Researcher: The target is a TNase-like domain-containing protein from Abyssogena phaseoliformis symbiont OG214: MQMRIAGIDTPEIRQKCSKTKFQVIDCGRLSKNYLKQTLQNLPGELLIEPIGIDHYNRVLVRVYKGGVNIGKLMVEVGMAFSYKDTYRKEEELAKEDKSGFWDFYTPPIEPYKWRKKYK

The starting design is a nanobody, numbered sequentially along its chain: QVQLVESGGGLVQAGGSLRLSCAASGSISKIDLMGWYRQAPGKERELVAAILRSGSTNYADSVKGRFTISRDNAKNTVYLQMNSLKPEDTAVYYCNFLNSNLSGGEFTQISYWGKGTPVTVSS

A model of the two together, with the target as the first chain:
């Protein structure tokens, strides 16, 4: 079963970005590790709320940990893109604050553009 | 290293107000989330309120409209203004900071907790 956090788009697992001029890293792995550590470190109950199915037959979910909306958090800290307008304000604030990968020399490109280029 | 210090708890009559604060001592940067949790005797620790670096907030339903969380990023301090207090709000209140650092292409996240400040609301 594949699940997708609703309202966000994270860099693909092999998608690269440049933290510095001389340091290229896997931004997808970075985002995945943020999610993993956040779920470990936030107290309270993990709630996975199914809300639909996307165009690729993945279950769309909202994820909460102790009441904290994880998708929203990931966009606000610069570890995910907003999908459409769902977290557009949060994404714009993350860019303005240079949070997460928005502080990088070359942030990841939008994941849907990456997928078109590299499948 | 980094220590979180809560203040502002105490005894108050129902209907009253308290203002909690929690500050980090030591050097800490990029605090993703600051929060207040509470634990009453015989109950599990529960979220009261959380605030992200951007100022976005989340509240437990039981405190919405009565409590206000805020943060001062320059001082690494979080506040909880508690109004219209009820006996059900009696608990030990803990602050929590979620900090994230990226070094060498690897991500490290640390959760810091205060020691707690008791709040008692008498009827």
């Amino acid at each position: 079963m594949q699940m997708r956090i609703a309202g966000i788009d994270t860099p693909e697992i092999r998608q690269k970005c440049s933290k510095t001029k001389f340091q290229v890293i896997d931004c997808g792995r970075l985002s995945k590790n943020y999610l993993k550590q956040t779920l470990q470190n936030l107290p309270g109950e993990l709630l996975i709320e199914p809300i639909g199915i996307d165009h690729y037959n993945r279950v769309l979910v909202r994820v909460y940990k102790g009441g904290v909306n994880i998708g929203k958090l990931m966009v606000e800290v610069g570890m995910a893109f907003s999908y459409k307008d769902t977290y557009r304000k949060e994404e714009e604030l993350a860019k303005e604050d240079k949070s997460g990968f928005w502080d990088f020399y070359t942030p990841p490109i939008e994941p849907y553009k990456w997928r078109k280029k590299y499948k | 290293q980094v220590q979180l210090v809560e203040s502002g708890g105490g005894l108050v009559q129902a209907g009253g107000s308290l203002r909690l604060s929690c500050a980090a001592s030591g050097s800490i940067s990029k605090i993703d989330l600051m929060g207040w949790y509470r634990q009453a005797p015989g109950k599990e620790r529960e979220l009261v309120a959380a605030i992200l670096r951007s100022g976005s907030t989340n509240y437990a339903d039981s405190v919405k409209g009565r409590f206000t969380i805020s943060r001062d990023n320059a001082k690494n301090t979080v506040y909880l203004q508690m109004n219209s207090l009820k006996p059900e709000d009696t608990a030990v209140y803990y602050c929590n900071f979620l900090n994230s650092n990226l070094s060498g292409g690897e991500f490290t996240q640390i959760s810091y907790w205060g020691k707690g400040t008791p709040v008692t609301v008498s009827s």

How does it sit?

Modeller: All structures and binding effects here are computed, not measured. CDR3 lies along a target helix, with binder F107 against target L30, Y34 and M79, and binder Q109 hydrogen-bonding to target Q37, T38 and N41. CDR2 meets target K72, L73 and E76, while CDR1 reaches target Y34 and L42. Framework Y37 and W113 rest on target P43. This design is the first baseline.

Researcher: What does K30T/L98F do?

Modeller: Predicted binding is essentially unchanged, so the baseline stays. In CDR3, F98 extends leucine's contact with target L42 to T38 and N41, but CDR1's T30 loses the hydrogen bond to the target K98 backbone. Gain and loss may cancel.

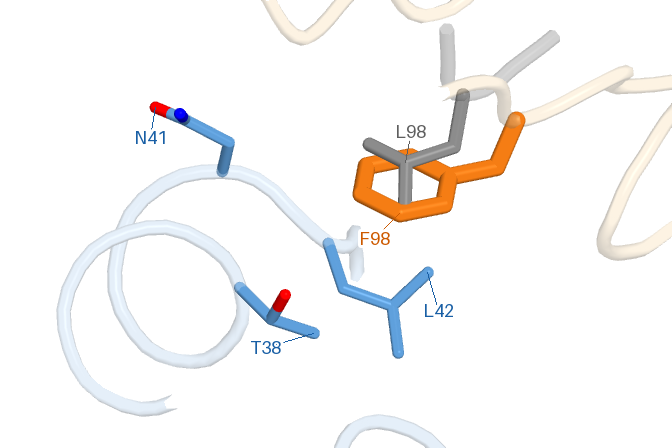
L98F beside target T38, N41 and L42, with the old side chain gray, the new one orange and target residues blue. These views use one predicted model apiece and draw its polar contacts as dashes; the text goes by what most predictions agree on, which may be fewer bonds.

Researcher: And S54D/L102F?

Modeller: That variant ranks lower. In CDR2, S54 hydrogen-bonds to target E76, whereas aspartate puts a negative charge near target E76 and E90, probably causing repulsion. CDR3's F102 keeps target K19 and L30 and trades F104 for M79; its own effect is unclear.

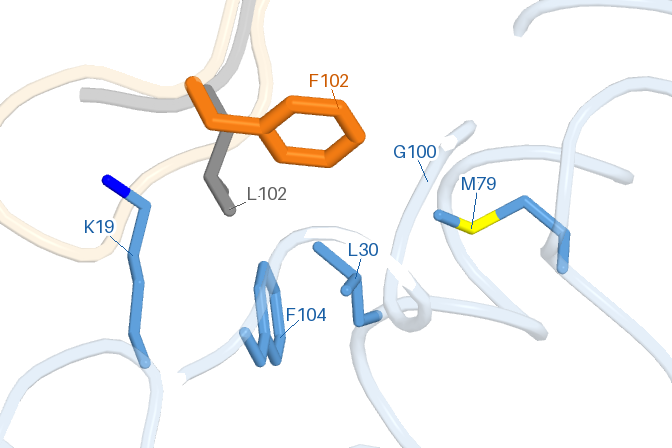
L102F with target K19, L30, M79 and F104.

Researcher: What about N58Y/L102F/Q109L?

Modeller: It is predicted to improve binding and becomes the baseline. Y58 exchanges a hydrogen bond to the target G67 backbone for packing on V68 and N69. F102 adds target I25 to leucine's contacts. L109 gives up glutamine's side-chain hydrogen bonds but lies against target Y34, Q37 and T38, keeping its backbone bond to Q37. More nonpolar burial plausibly helps, though no single substitution can be credited.

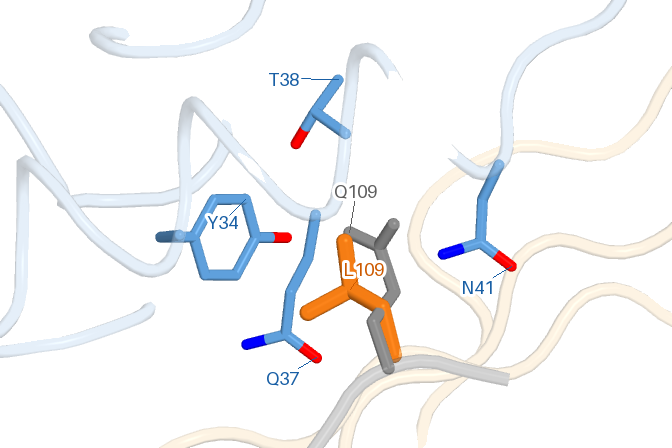
Q109L with target Y34, Q37, T38 and N41.

Researcher: How does N96F/S100K/F102V fare, all in CDR3?

Modeller: Predicted affinity is lower. F96 gains packing on target L42 and P43, and K100 on target Y34, where their predecessors hardly reach. But V102 only grazes target K19, abandoning I25, L30 and F104. Uncovering that hydrophobic patch may outweigh the gains.

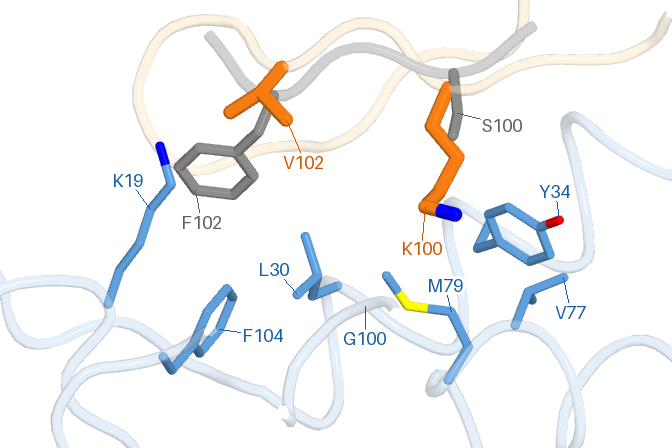
F102V and S100K with target K19, L30, Y34 and F104.

Researcher: And R53Y/L109I/S111A?

Modeller: This is predicted to impair binding. Y53 still touches target D97 but cannot form arginine's salt bridge. A111 loses serine's packing and backbone hydrogen bond at target N41. I109 keeps leucine's contacts and adds N41, so the other substitutions are likelier causes.

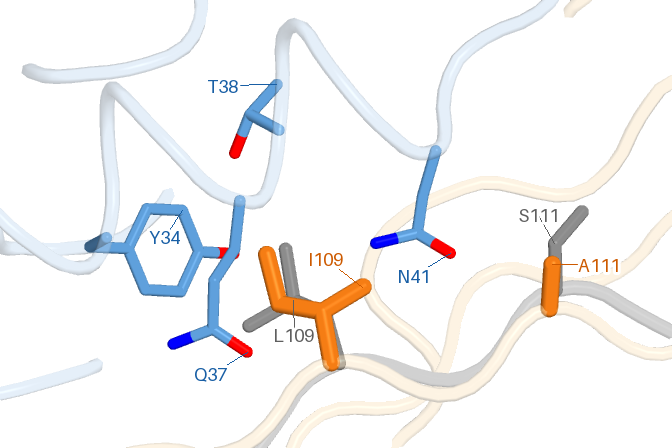
L109I and S111A with target Y34, Q37, T38 and N41.

Researcher: What happens with S100D/S111D?

Modeller: Predicted binding is much weaker. In the baseline, S100 skims target Y34 and S111 sits against target N41. The variant has no reliable modelled pose, so contacts cannot explain it, though burying a carboxylate is generally costly.

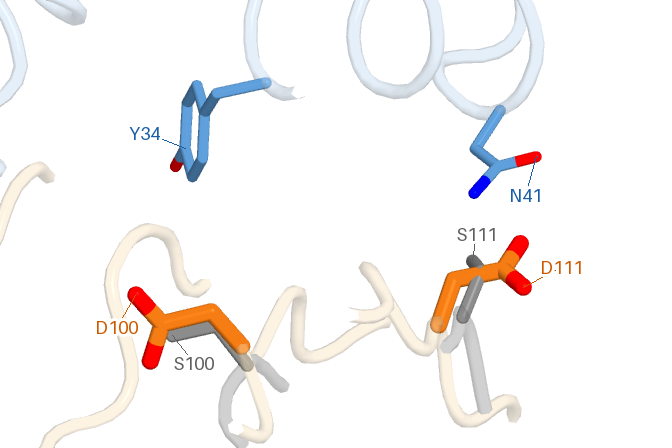
S111D and S100D with target Y34 and N41.

Researcher: And Y58L/G105H?

Modeller: It ranks below the baseline. L58 retains target V68 but loses N69. CDR3's H105 hydrogen-bonds to target Q23, which glycine does not, yet binder E106 loses its bond to target N33. The new contact may come at the cost of shifting the loop.

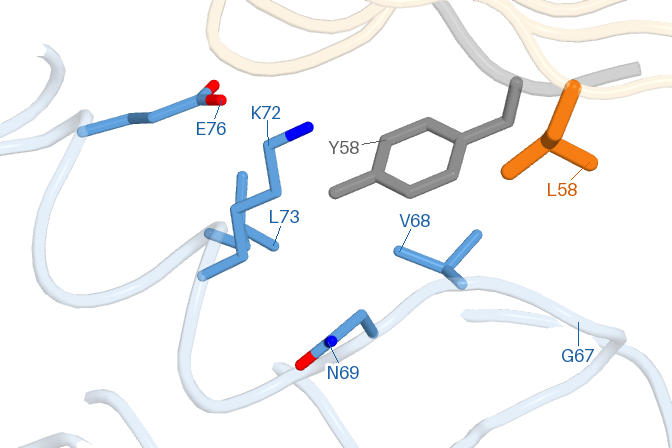
Y58L with target V68, N69, K72 and E76.

Researcher: What about G105R/F107L?

Modeller: Predicted affinity falls. R105 bonds to the target V24 backbone, but binder E106 again lets go of target N33. L107 keeps target L30 and Y34 while losing M79 and G100, suggesting that leucine underfills the ring's space.

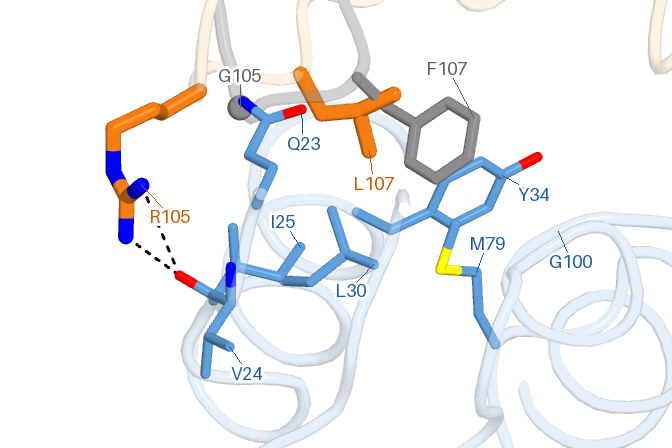
F107L and G105R with target V24, L30, Y34, M79 and G100.

Researcher: And S100G/L109I/S111D?

Modeller: That ranks far lower, with no trustworthy pose to interpret. It shares S111D with the earlier large drop, which casts suspicion on aspartate beside target N41 without isolating it.

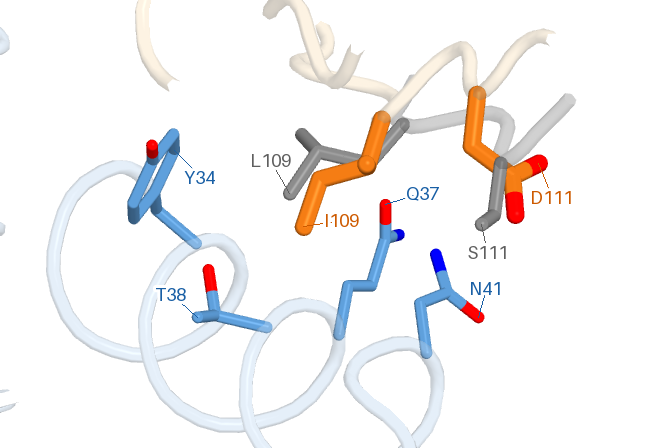
L109I and S111D with target Y34, Q37, T38 and N41.

Researcher: How does S54F/Y58G/S111T compare?

Modeller: It ranks about level, and the baseline stands. F54 spreads over target E76, L93, A94 and D97, where serine makes little contact. G58 surrenders the packing on target V68 and N69, and T111 touches target N41 without the backbone bond. One ring may compensate for losing the other.

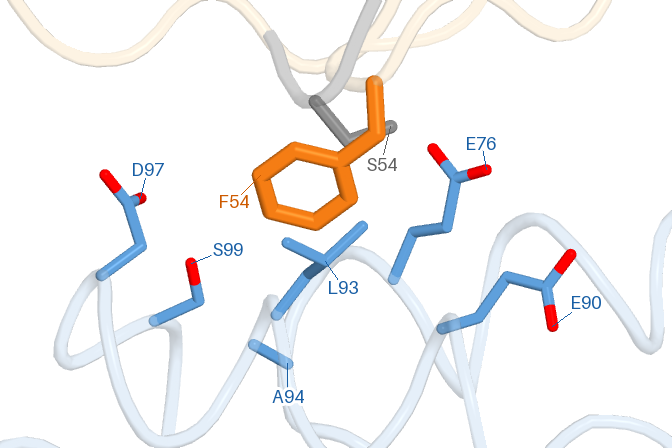
S54F with target E76, L93, A94 and D97.

Researcher: And L33F/S111K?

Modeller: Predicted binding is far weaker. CDR1's F33 adds target V68 to leucine's contact with L42. K111 still touches target N41 but loses the backbone bond, and binder F107 leaves target Y34. The neutral T111 variant shows those losses too without dropping, so lysine's charge or either residue's bulk may matter more.

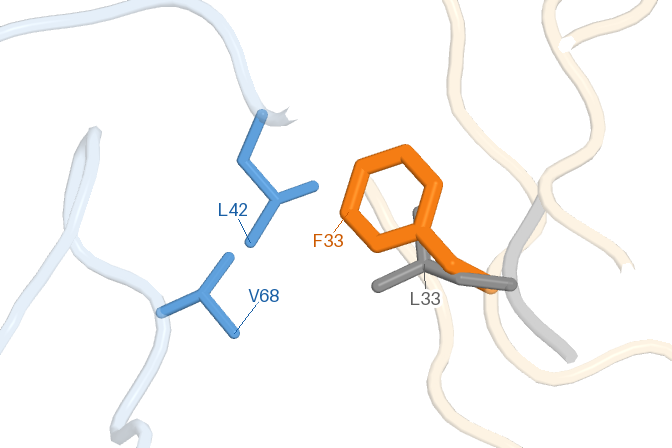
L33F with target L42 and V68.

Researcher: What does S56G/T108I do?

Modeller: Predicted affinity is higher, making this the baseline. G56 drops serine's hydrogen bonds to target K72 and E76, while position 108 only brushes target Q37 before and after. These contacts do not explain the gain. It may be indirect: binder Y58 now bonds to target E76, and binder K30 forms a salt bridge with target D103.

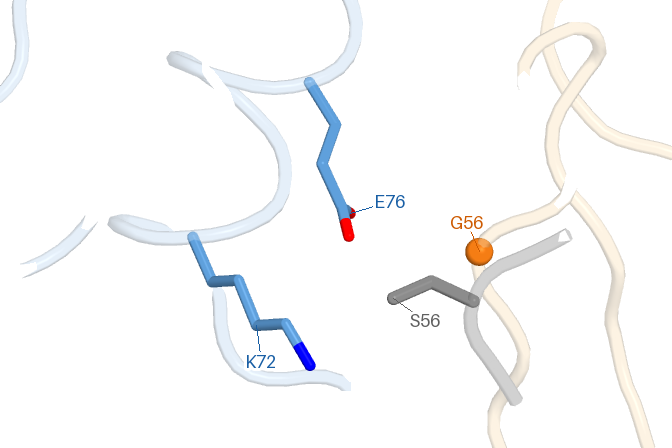
S56G with target K72 and E76.

Researcher: And K30R/L52T?

Modeller: It ranks higher and is carried forward as the baseline. Both positions lose contact: R30 largely gives up lysine's bonds to target K98 and D103, and T52 keeps target E76 but not L73. However, binder T57 gains a backbone bond to target K72, while binder Y58 packs on K72 and bonds to the target L73 backbone. Smaller threonine may let CDR2 settle closer.

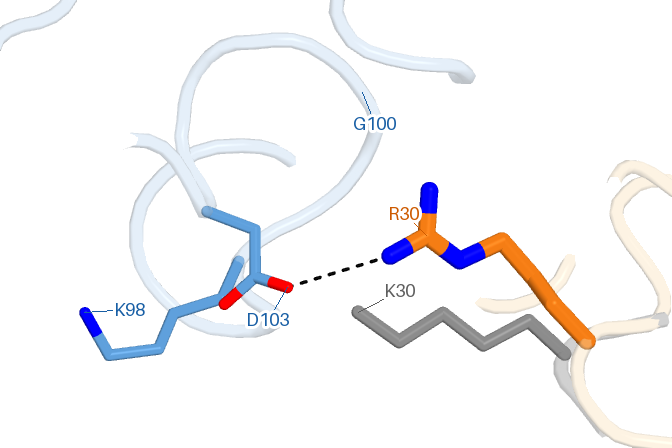
K30R with target K98, G100 and D103.

Researcher: What about R53Y/Y58M/L109E?

Modeller: The variant is predicted to impair binding. Y53 loses arginine's bond to the target D97 backbone, and M58 keeps only target V68 from tyrosine's broad footprint. E109 adds hydrogen bonds to target T38 and N41, but these may not repay desolvating its charge.

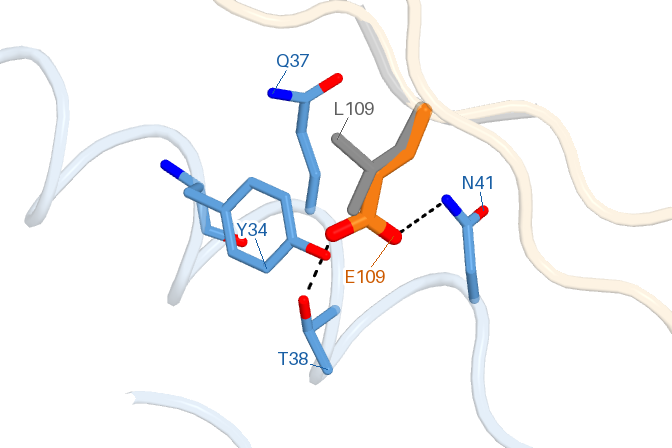
L109E with target Y34, Q37, T38 and N41.

Researcher: And L109A/I110L?

Modeller: It ranks much lower. A109 keeps target Y34 and bonds through its backbone to Q37 and N41, but loses leucine's packing on Q37 and T38. Position 110 scarcely meets target N41 either way. CDR2 also loses its hold on target K72 and L73, so lost bulk at 109 may unsettle the wider interface.

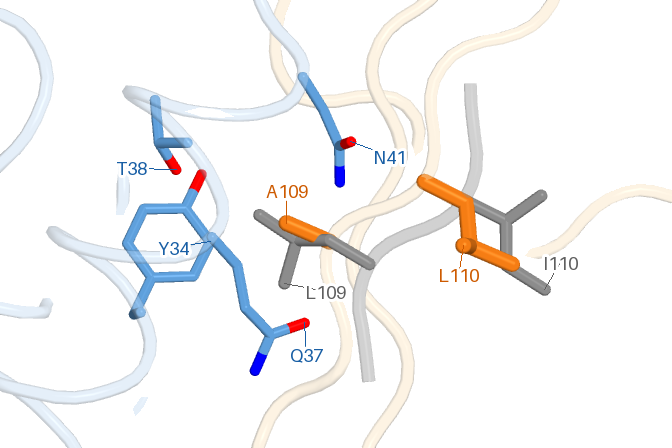
L109A and I110L with target Y34, Q37, T38 and N41.

Researcher: How about T52I/L98V/F107Y?

Modeller: Predicted binding is weaker. Y107 keeps phenylalanine's contacts and adds a bond to the target G100 backbone, while V98 loses target N41. I52 reaches target L73, but binder T57's bond to target K72 disappears, consistent with bulk at 52 holding CDR2 away.

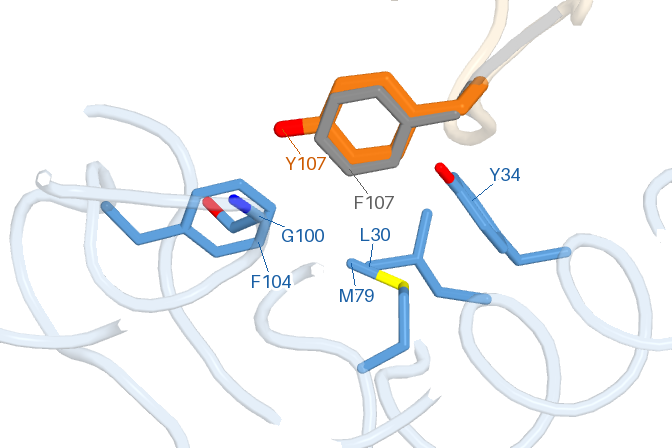
F107Y with target L30, Y34, M79, G100 and F104.

Researcher: And Y58F/G105K?

Modeller: Predicted affinity is about the same, so the baseline is kept. F58 loses tyrosine's hydrogen bonds to target L73 and E76 but packs on V68, N69, K72 and L73. K105 leans on target I25, which glycine barely reaches. The hydroxyl may be dispensable, unless lysine offsets its loss.

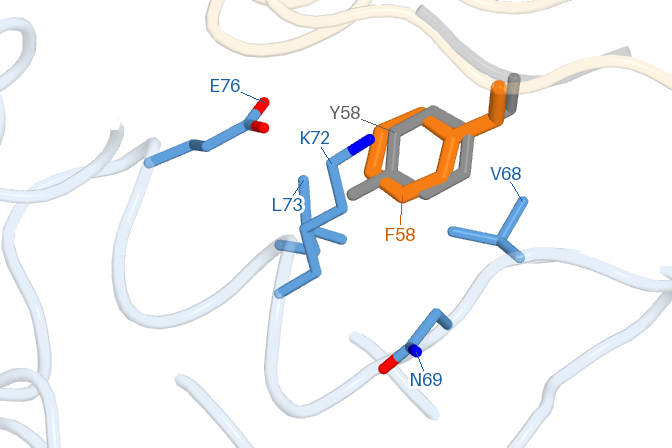
Y58F with target V68, N69, K72, L73 and E76.

Researcher: What does T52H/G56L/L109N do?

Modeller: It is predicted to impair binding severely. H52 still touches target E76, and L56 adds packing on target E76 and E90, but binder T57 and Y58 lose their bonds to target K72 and L73, perhaps through crowding. N109 trades leucine's packing on target T38 for hydrogen bonds to T38 and N41.

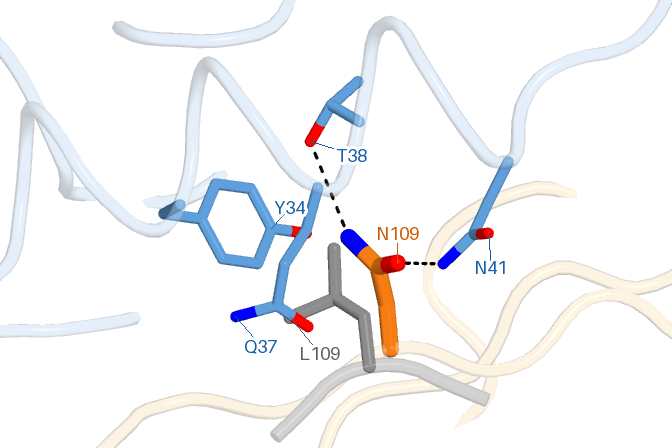
L109N with target Y34, Q37, T38 and N41.

Researcher: Which design is best overall?

Modeller: The one carrying K30R/L52T/S56G/N58Y/L102F/T108I/Q109L, which ranks far above the start and has a confidently predicted interface: QVQLVESGGGLVQAGGSLRLSCAASGSISRIDLMGWYRQAPGKERELVAAITRSGGTYYADSVKGRFTISRDNAKNTVYLQMNSLKPEDTAVYYCNFLNSNFSGGEFILISYWGKGTPVTVSS

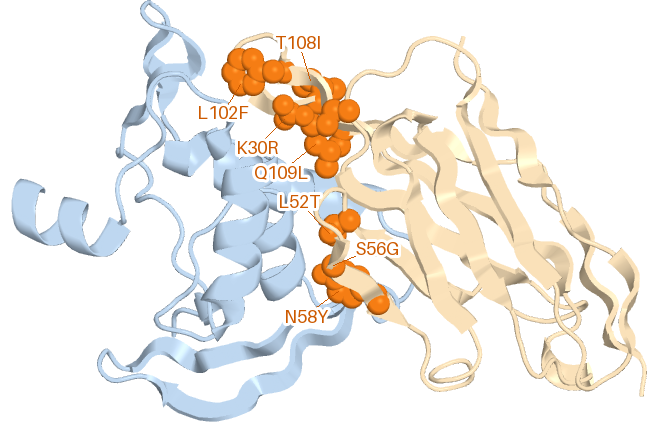
The final complex, target pale blue and binder pale orange, with side chains that differ from the start as orange spheres.

Researcher: What does this target want from a binder?

Modeller: The predictions favor hydrophobic CDR3 side chains: phenylalanine at 102 against target I25 and F104, another at 107 against target L30, Y34 and M79, and leucine at 109 along target Y34, Q37 and T38. Backbone hydrogen bonds to target Q37 and N41 accompany that packing, with a small, uncharged residue preferred at binder 111.

In CDR2, they favor small residues at 52 and 56, an aromatic ring at 58 over target V68, N69 and K72, and arginine at 53 facing target D97.

They disfavor charge at binder 111, an acid at 54 near target E76 and E90, smaller side chains at 102 or 107, and small or polar replacements for L109, even ones that add hydrogen bonds. Because the substitutions come in groups, each preference remains an inference.